# Minibinder mutations against Immunity protein 26

The target is Immunity protein 26 from Paracoccaceae.

Target sequence: MQPPQLADIFLIPLMDGDFAVGQVVNAKDTPEGTVLCILTLLKSAPDWPPSPIHYSEAIALVLTQTASLTDGTWQTVGFEAVPALERVFDLEKAVASNFENLTVHDPAILEAFVNACHGLYPWDGFPDSQFFTKLLIHPDRIPSTAKMKSQFPS

Starting binder sequence: MSAETFRKILEEILKFIKSLIKRLKEKLEKGNGANRKRIENSIEQLEQAEEAVVDLIEDFYNQ

Every structure and outcome here is a computed prediction, untested by experiment.

## Ile13Gln/Ile17Pro

Would ordering Ile13Gln/Ile17Pro give me a better binder than the reference, the best design so far?

Prediction: No, a far worse binder. In the binder's first helix, Ile13 rests against the target's Met15, Tyr121, Pro122 and Phe152, and Ile17 also leans on Tyr121. The candidate has no reliable pose. Glutamine brings a polar group to a greasy patch and proline disrupts helices, so either could be responsible.

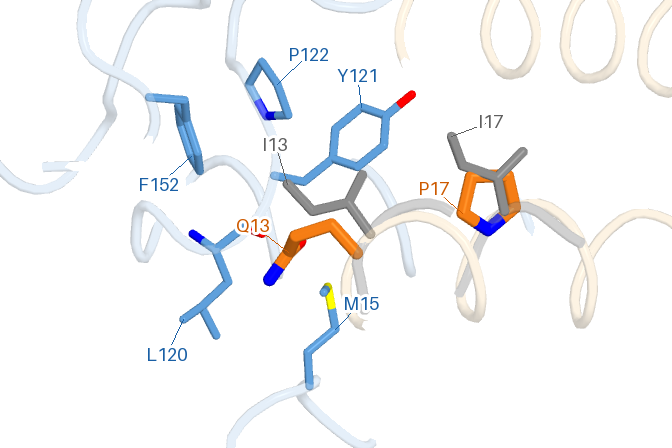
Ile13Gln/Ile17Pro laid onto the earlier pose near target Met15, Tyr121, Pro122 and Phe152, with old side chains gray, new ones orange and target residues blue. Here and below, any dashes link polar atoms that lie close in one sampled model; the text follows the consensus of the predictions, so the two can differ.

## Ile13Val

Would swapping the reference for Ile13Val improve our hit?

Prediction: No, a large setback. Valine keeps isoleucine's branched, nonpolar character but is one carbon shorter, and no dependable complex emerges. The hollow formed by target Met15, Tyr121, Pro122 and Phe152 seems to need filling as well as nonpolar chemistry.

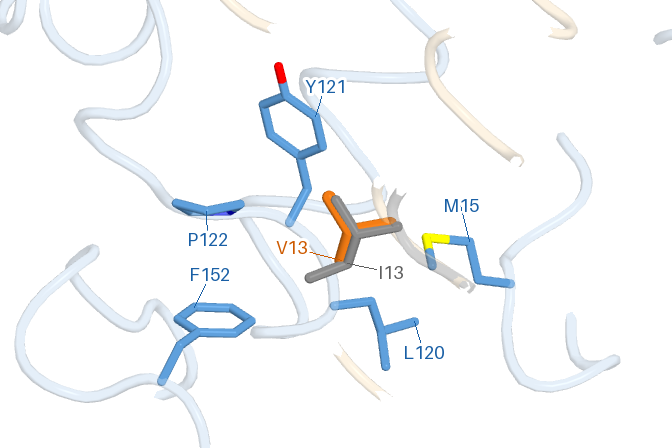
Ile13Val beside target Met15, Tyr121, Pro122 and Phe152.

## Arg38Asp

Does Arg38Asp disrupt the binder's association with the target?

Prediction: Yes, severely. Arg38, in the binder's second helix, lies against target Val104, whereas the candidate's placement is uncertain. Aspartate is probably too short to preserve that contact, and its negative charge may sit poorly near target Asp106.

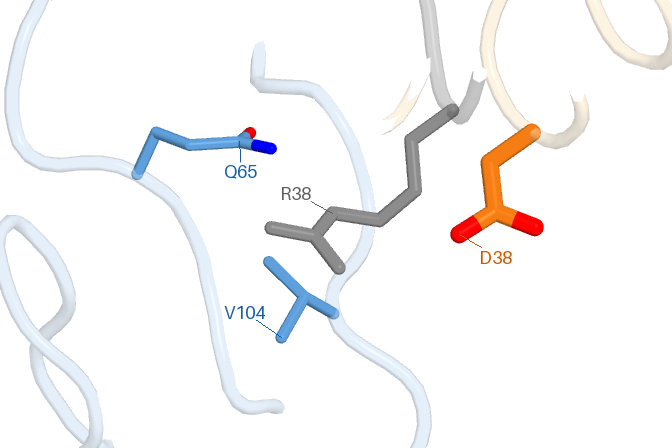
Arg38Asp with target Gln65 and Val104.

## Glu12Asp/Leu20Lys

Would you keep Glu12Asp/Leu20Lys or drop it?

Prediction: Drop it; binding suffers. In the binder's first helix, Glu12 only grazes target Met15, while Leu20 sits on Ala108 of a target helix. The candidate cannot be placed with confidence. Burying lysine's charge against alanine is a plausible cost, but the two mutations are not separated.

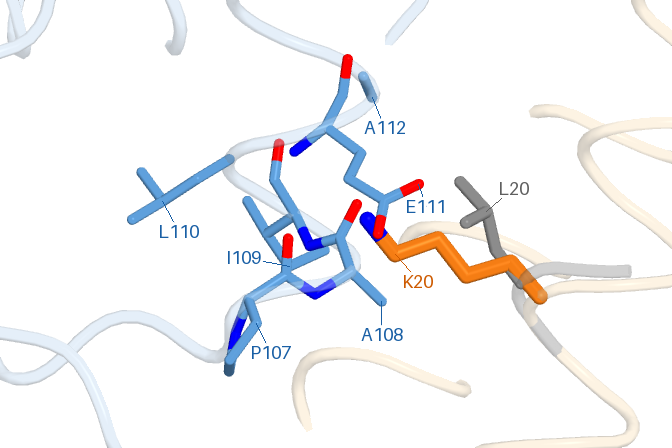
Leu20Lys laid onto the earlier pose, near target Ala108, Ile109, Glu111 and Ala112.

## Leu24Met

Would ordering Leu24Met get me a better binder?

Prediction: No, a much worse one. Leu24, further along the first helix, nestles against target Asp106 and Ala108; with methionine, no trustworthy pose remains. Both side chains are nonpolar, so the site may prefer leucine's compact branch to a flexible, straight chain.

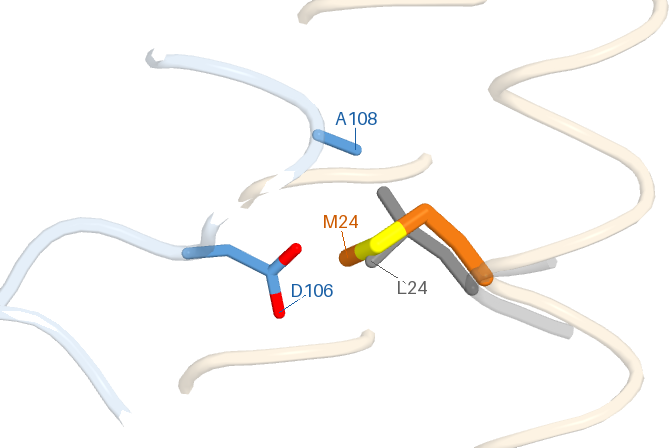
Leu24Met next to target Asp106 and Ala108.

## Phe16Met/Gln48Phe

Would replacing the reference with Phe16Met/Gln48Phe improve our hit?

Prediction: No, a major setback. Binder Phe16 reaches from the first helix to target Met15, Glu111, Ala112, Asn115 and Tyr121, and Gln48 in the second meets target Pro127. The candidate's binding mode is unresolved. Losing such a well-surrounded ring could be costly, though the added bulk at position 48 may also contribute.

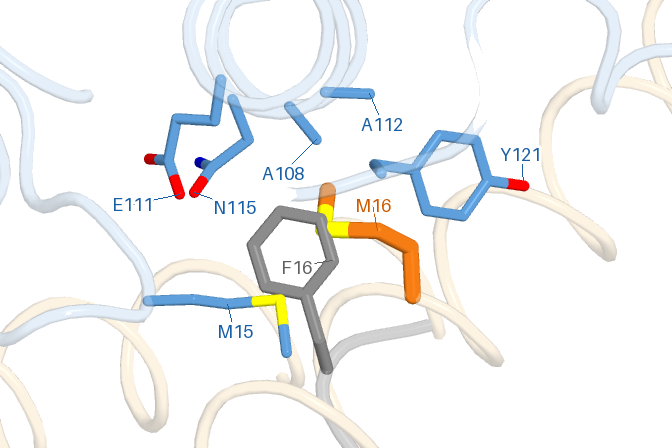
Phe16Met among target Met15, Glu111, Ala112, Asn115 and Tyr121.

## Leu46Ile

Does Leu46Ile disrupt association with the target?

Prediction: Yes, badly. Leu46 in the binder's second helix fits against target Ile109 and Phe126, but its isomer yields no convincing pose. Isoleucine branches closer to the backbone, which suggests that shape matters here even when size and greasiness are unchanged.

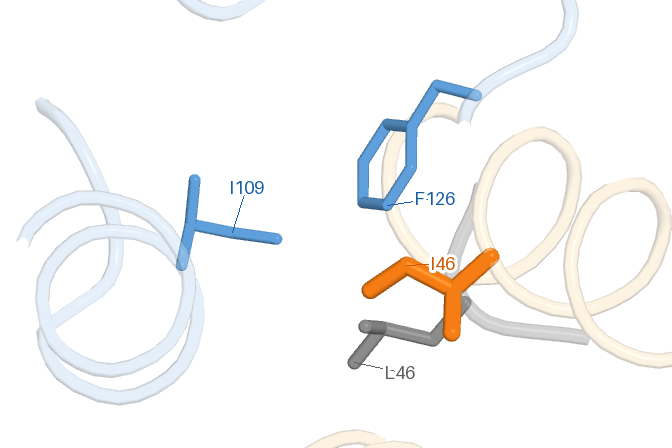
Leu46Ile against target Ile109 and Phe126.

## Phe16Tyr

Would you keep the Phe16Tyr candidate or drop it?

Prediction: Drop it; binding suffers greatly. The only addition is a hydroxyl, yet the complex is no longer reliably modelled. Phenylalanine's pocket among target Met15, Glu111, Ala112, Asn115 and Tyr121 may offer that group neither room nor a well-placed hydrogen-bond partner.

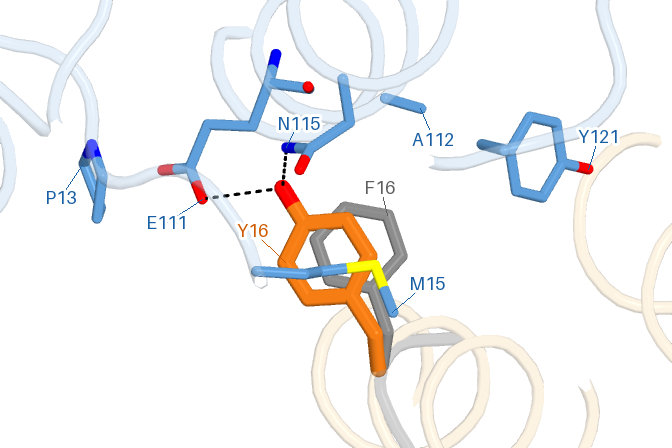
Phe16Tyr with target Pro13, Met15, Glu111, Ala112, Asn115 and Tyr121.

## Phe6Tyr

Would ordering Phe6Tyr give me a better binder than I have now?

Prediction: No, an equivalent binder, so the reference stands. Early in the first helix, Phe6 touches Phe152 and Pro153 on the target's tail. Tyrosine retains only Pro153, while binder Gln45 picks up target Pro127. This edge of the interface is probably open enough to accommodate a hydroxyl.

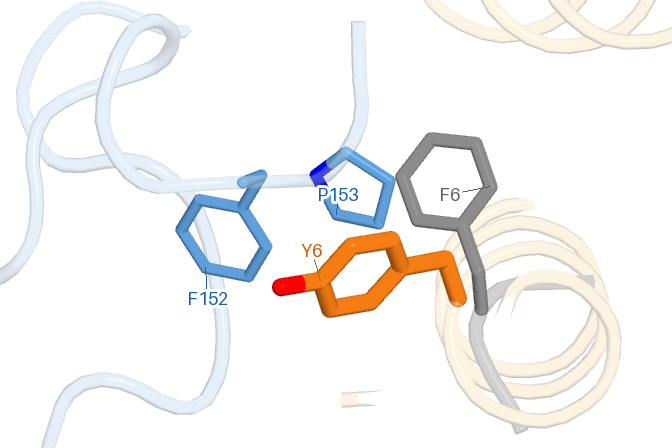
Phe6Tyr near target Phe152 and Pro153.

## Ile13Thr/Gln45Val

Would swapping the reference for Ile13Thr/Gln45Val improve our hit?

Prediction: No, a setback. The reference sets Ile13 in the target's nonpolar hollow and Gln45, from its second helix, against target Phe126 and Phe131. Both replacements are shorter, and the pose becomes uncertain. A small, polar threonine would fit the earlier losses at position 13, but Gln45Val may share the blame.

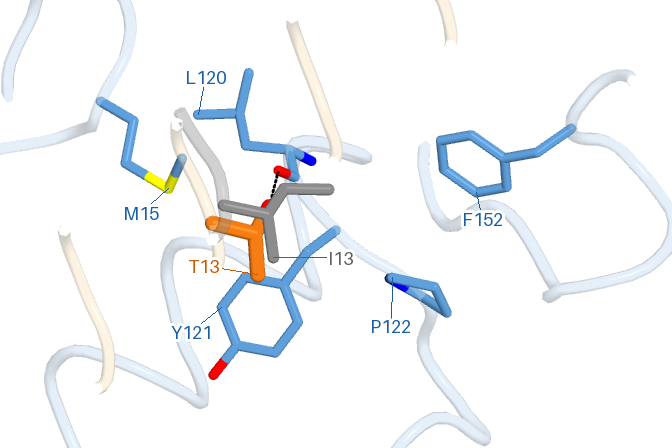
Ile13Thr facing target Met15, Tyr121, Pro122 and Phe152.

## Ala49Thr

Does Ala49Thr disrupt the binder's association with the target?

Prediction: Yes, strongly. Ala49 in the binder's second helix sits against Phe126 of a target loop, and the candidate has no dependable placement. Space here is probably too tight for threonine's branched side chain.

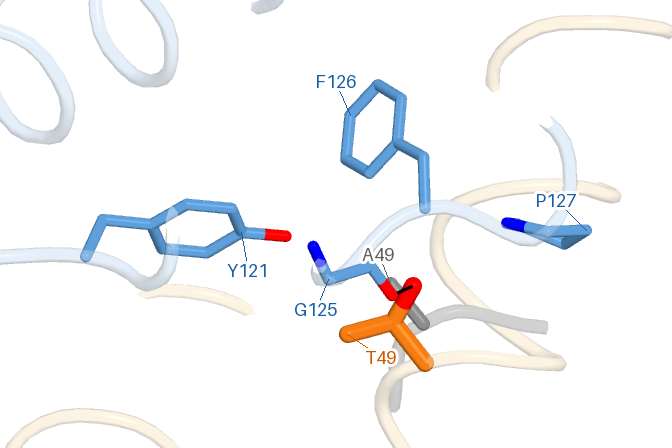
Ala49Thr beside target Tyr121, Gly125, Phe126 and Pro127.

## Glu12Leu

Would you keep Glu12Leu or drop it?

Prediction: Drop it; binding weakens. Binder Glu12 merely brushes target Met15, yet leucine leaves the pose in doubt. So light a contact does not explain the loss.

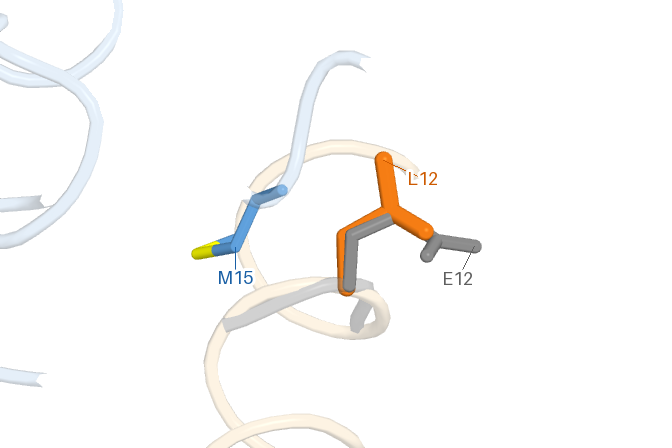
Glu12Leu near target Met15.

## Ala49Ser

Would ordering Ala49Ser give me a better binder?

Prediction: Yes, a better binder, and it becomes the reference. Serine preserves alanine's contact with target Phe126 and adds hydrogen bonds to target Tyr121 and the backbone of Gly125. Elsewhere, binder Lys27 gains a hydrogen bond to target Gln65. Serine apparently supplies a useful hydroxyl without the crowding that threonine's extra methyl would cause.

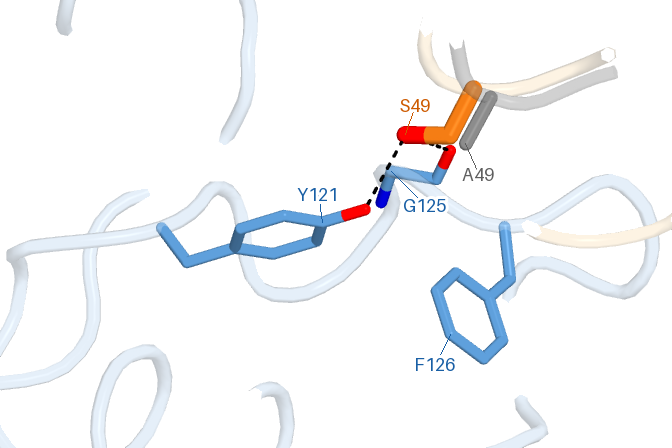
Ala49Ser with target Tyr121, Gly125 and Phe126.

## Leu46Phe

Would moving from the reference to Leu46Phe improve our hit?

Prediction: No, a setback. The ring keeps leucine's contacts with target Ile109 and Phe126 and extends to Ala108 and Ala112. However, the binder's first helix pays: Leu20 loses target Glu111, Leu24 loses target Asp106, and Lys27 loses its hydrogen bond to target Gln65. The larger side chain may wedge that helix away, again pointing to a site suited to leucine's shape.

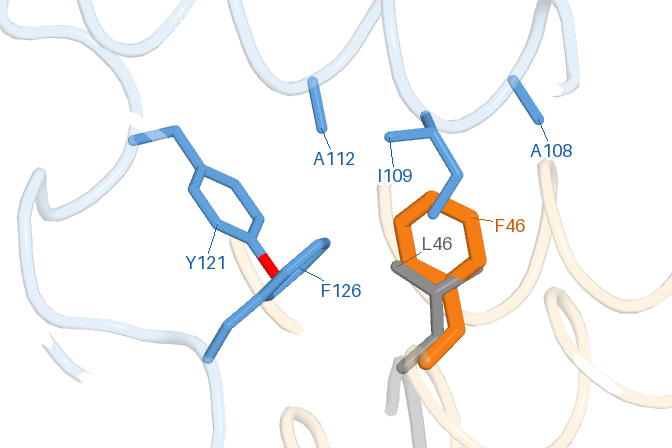
Leu46Phe among target Ala108, Ile109, Ala112, Tyr121 and Phe126.

## Glu4Ala/Ala52Ile

Does Glu4Ala/Ala52Ile disrupt association with the target?

Prediction: No, association is strongly promoted, and both mutations enter the reference. Position 4, in the first helix, makes no lasting target contact before or after. In the second helix, Ala52 has none either, but isoleucine lightly touches target Gly125, Phe126, Pro127 and Lys149. Binder Arg38 also gains target Asp106.

Isoleucine may fill a gap at the rim, while alanine may steady the first helix. Neither is tried alone, so the credit belongs to the pair.

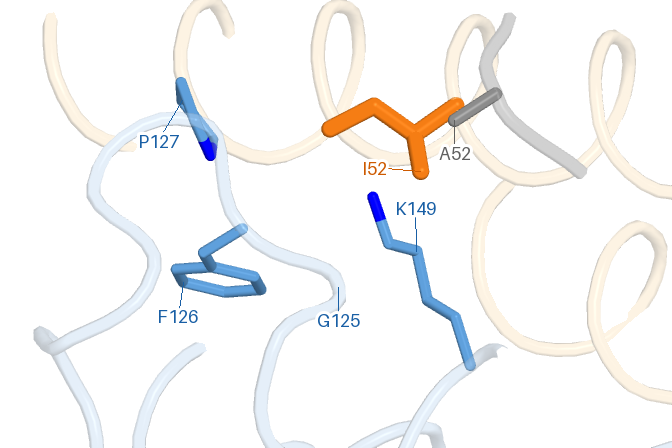
Ala52Ile near target Gly125, Phe126, Pro127 and Lys149.

## Phe6Gln

Would you keep the Phe6Gln candidate or drop it?

Prediction: Keep it; binding improves, making this the new reference. Phe6 by now touches target Pro153 and Ser154, and glutamine holds only Pro153. Binder Met1 gains target Ser154, Leu10 gains Pro153 and Gln45 gains Pro127, though Arg38 loses Asp106. With tyrosine neutral here, a ring seems dispensable, and a slimmer side chain may let the target's tail settle against neighboring binder residues.

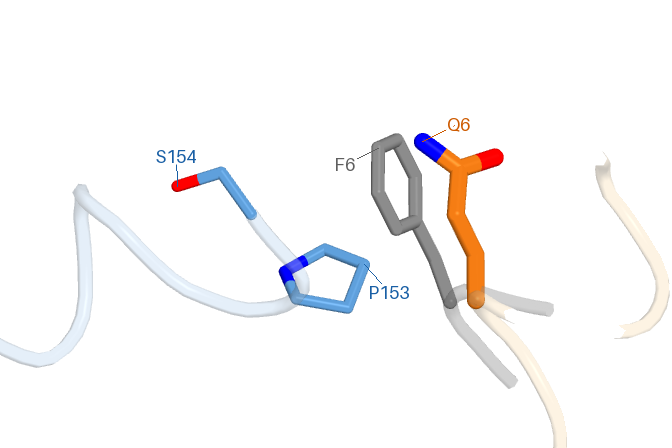
Phe6Gln beside target Pro153 and Ser154.

## Ala34Leu

Would ordering Ala34Leu give me a better binder than the reference?

Prediction: No, an equivalent one, and it is not carried forward. Position 34 lies in the loop between the binder's helices, where neither residue steadily touches the target. Binder Ile52 loses its contact with target Lys149, at no evident cost.

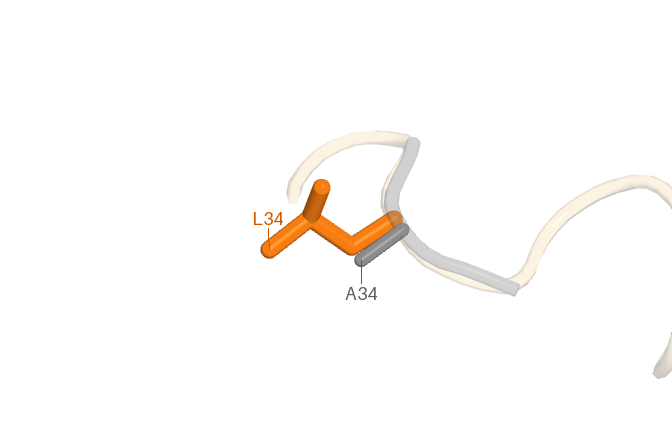
Ala34Leu, with no target residue close enough to draw.

## Glu12Arg/Leu56Arg

Would swapping the reference for Glu12Arg/Leu56Arg improve our hit?

Prediction: No, a large setback. Arg12 skims target Met15 just as glutamate does. In the second helix, Leu56 lies along target Lys149, whereas Arg56 hydrogen-bonds to the backbone of target Lys149 and Phe152. Meanwhile binder Ile13 loses target Met15 and Pro122, and Lys27 loses its bond to target Gln65. The new hydrogen bonds seem not to repay the disturbed packing, though neither mutation can be singled out.

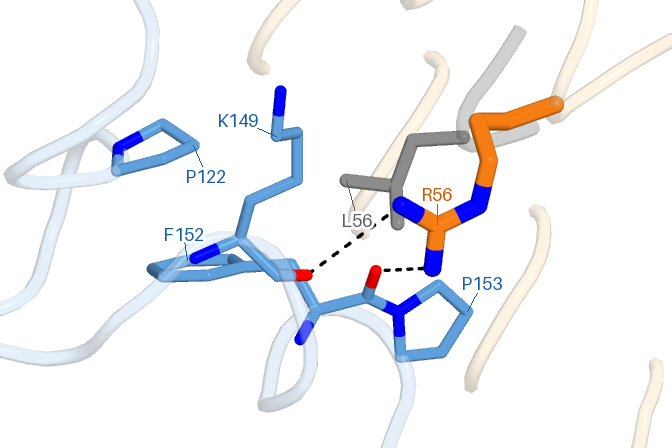
Leu56Arg with target Pro122, Lys149, Phe152 and Pro153.

## Ala34Leu/Asp59Glu

Does Ala34Leu/Asp59Glu disrupt the binder's association with the target?

Prediction: No, association is essentially unaffected, and the reference stays. Neither the binder's loop position 34 nor position 59, late in its second helix, steadily contacts the target before or after. Lengthening these side chains probably gives the target nothing new to hold.

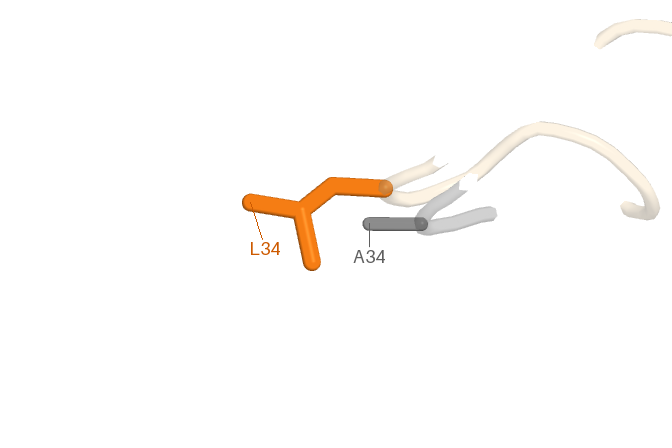
Ala34Leu from the double mutant, with no target residue near enough to show.

## The resulting design

The best design overall carries Glu4Ala/Phe6Gln/Ala49Ser/Ala52Ile. It is predicted to bind far better than the start, with a confidently modelled interface.

Final binder sequence: MSAATQRKILEEILKFIKSLIKRLKEKLEKGNGANRKRIENSIEQLEQSEEIVVDLIEDFYNQ

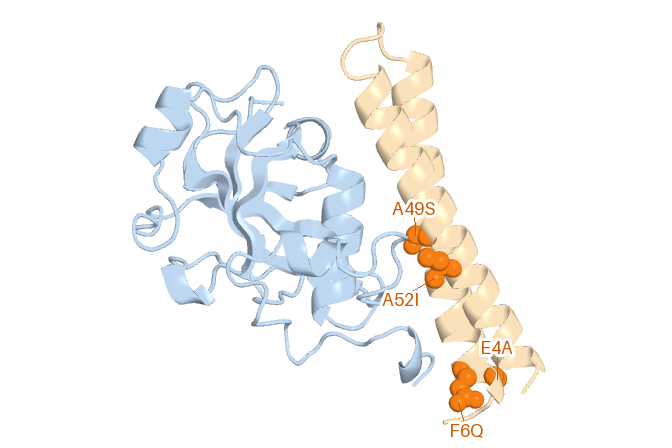
The whole final complex, with the target pale blue, the binder pale orange and side chains that differ from the start as orange spheres.

## What does this target want from a binder?

The predictions favor a closely fitted nonpolar core spanning both binder helices. Ile13 fills the hollow at target Met15, Tyr121, Pro122 and Phe152, and Phe16 needs a plain ring beside target Ala112 and Tyr121. Leu20 and Leu24 cover target Ala108, while Leu46 meets target Ile109 and Phe126. Even valine at 13, tyrosine at 16, methionine at 24 or isoleucine at 46 sharply weakens predicted binding.

Around that core, the favored design has a small, unbranched hydrogen-bonding residue at 49, serine, facing target Tyr121 and Gly125. Glutamine at 6 does better than a ring beside target Pro153, and isoleucine at 52 is favored together with alanine at 4. Binder Arg23 and Lys27 form salt bridges with target Glu111 and Asp106, though neither is varied. Arg38 and Glu12 are best retained, since every candidate altering them fares worse.

The predictions argue against branching at 49, extra bulk at 46 and a negative charge at 38, and they show no benefit from the changes tried at 34 and 59. New contacts appear worthwhile only when the existing core stays seated.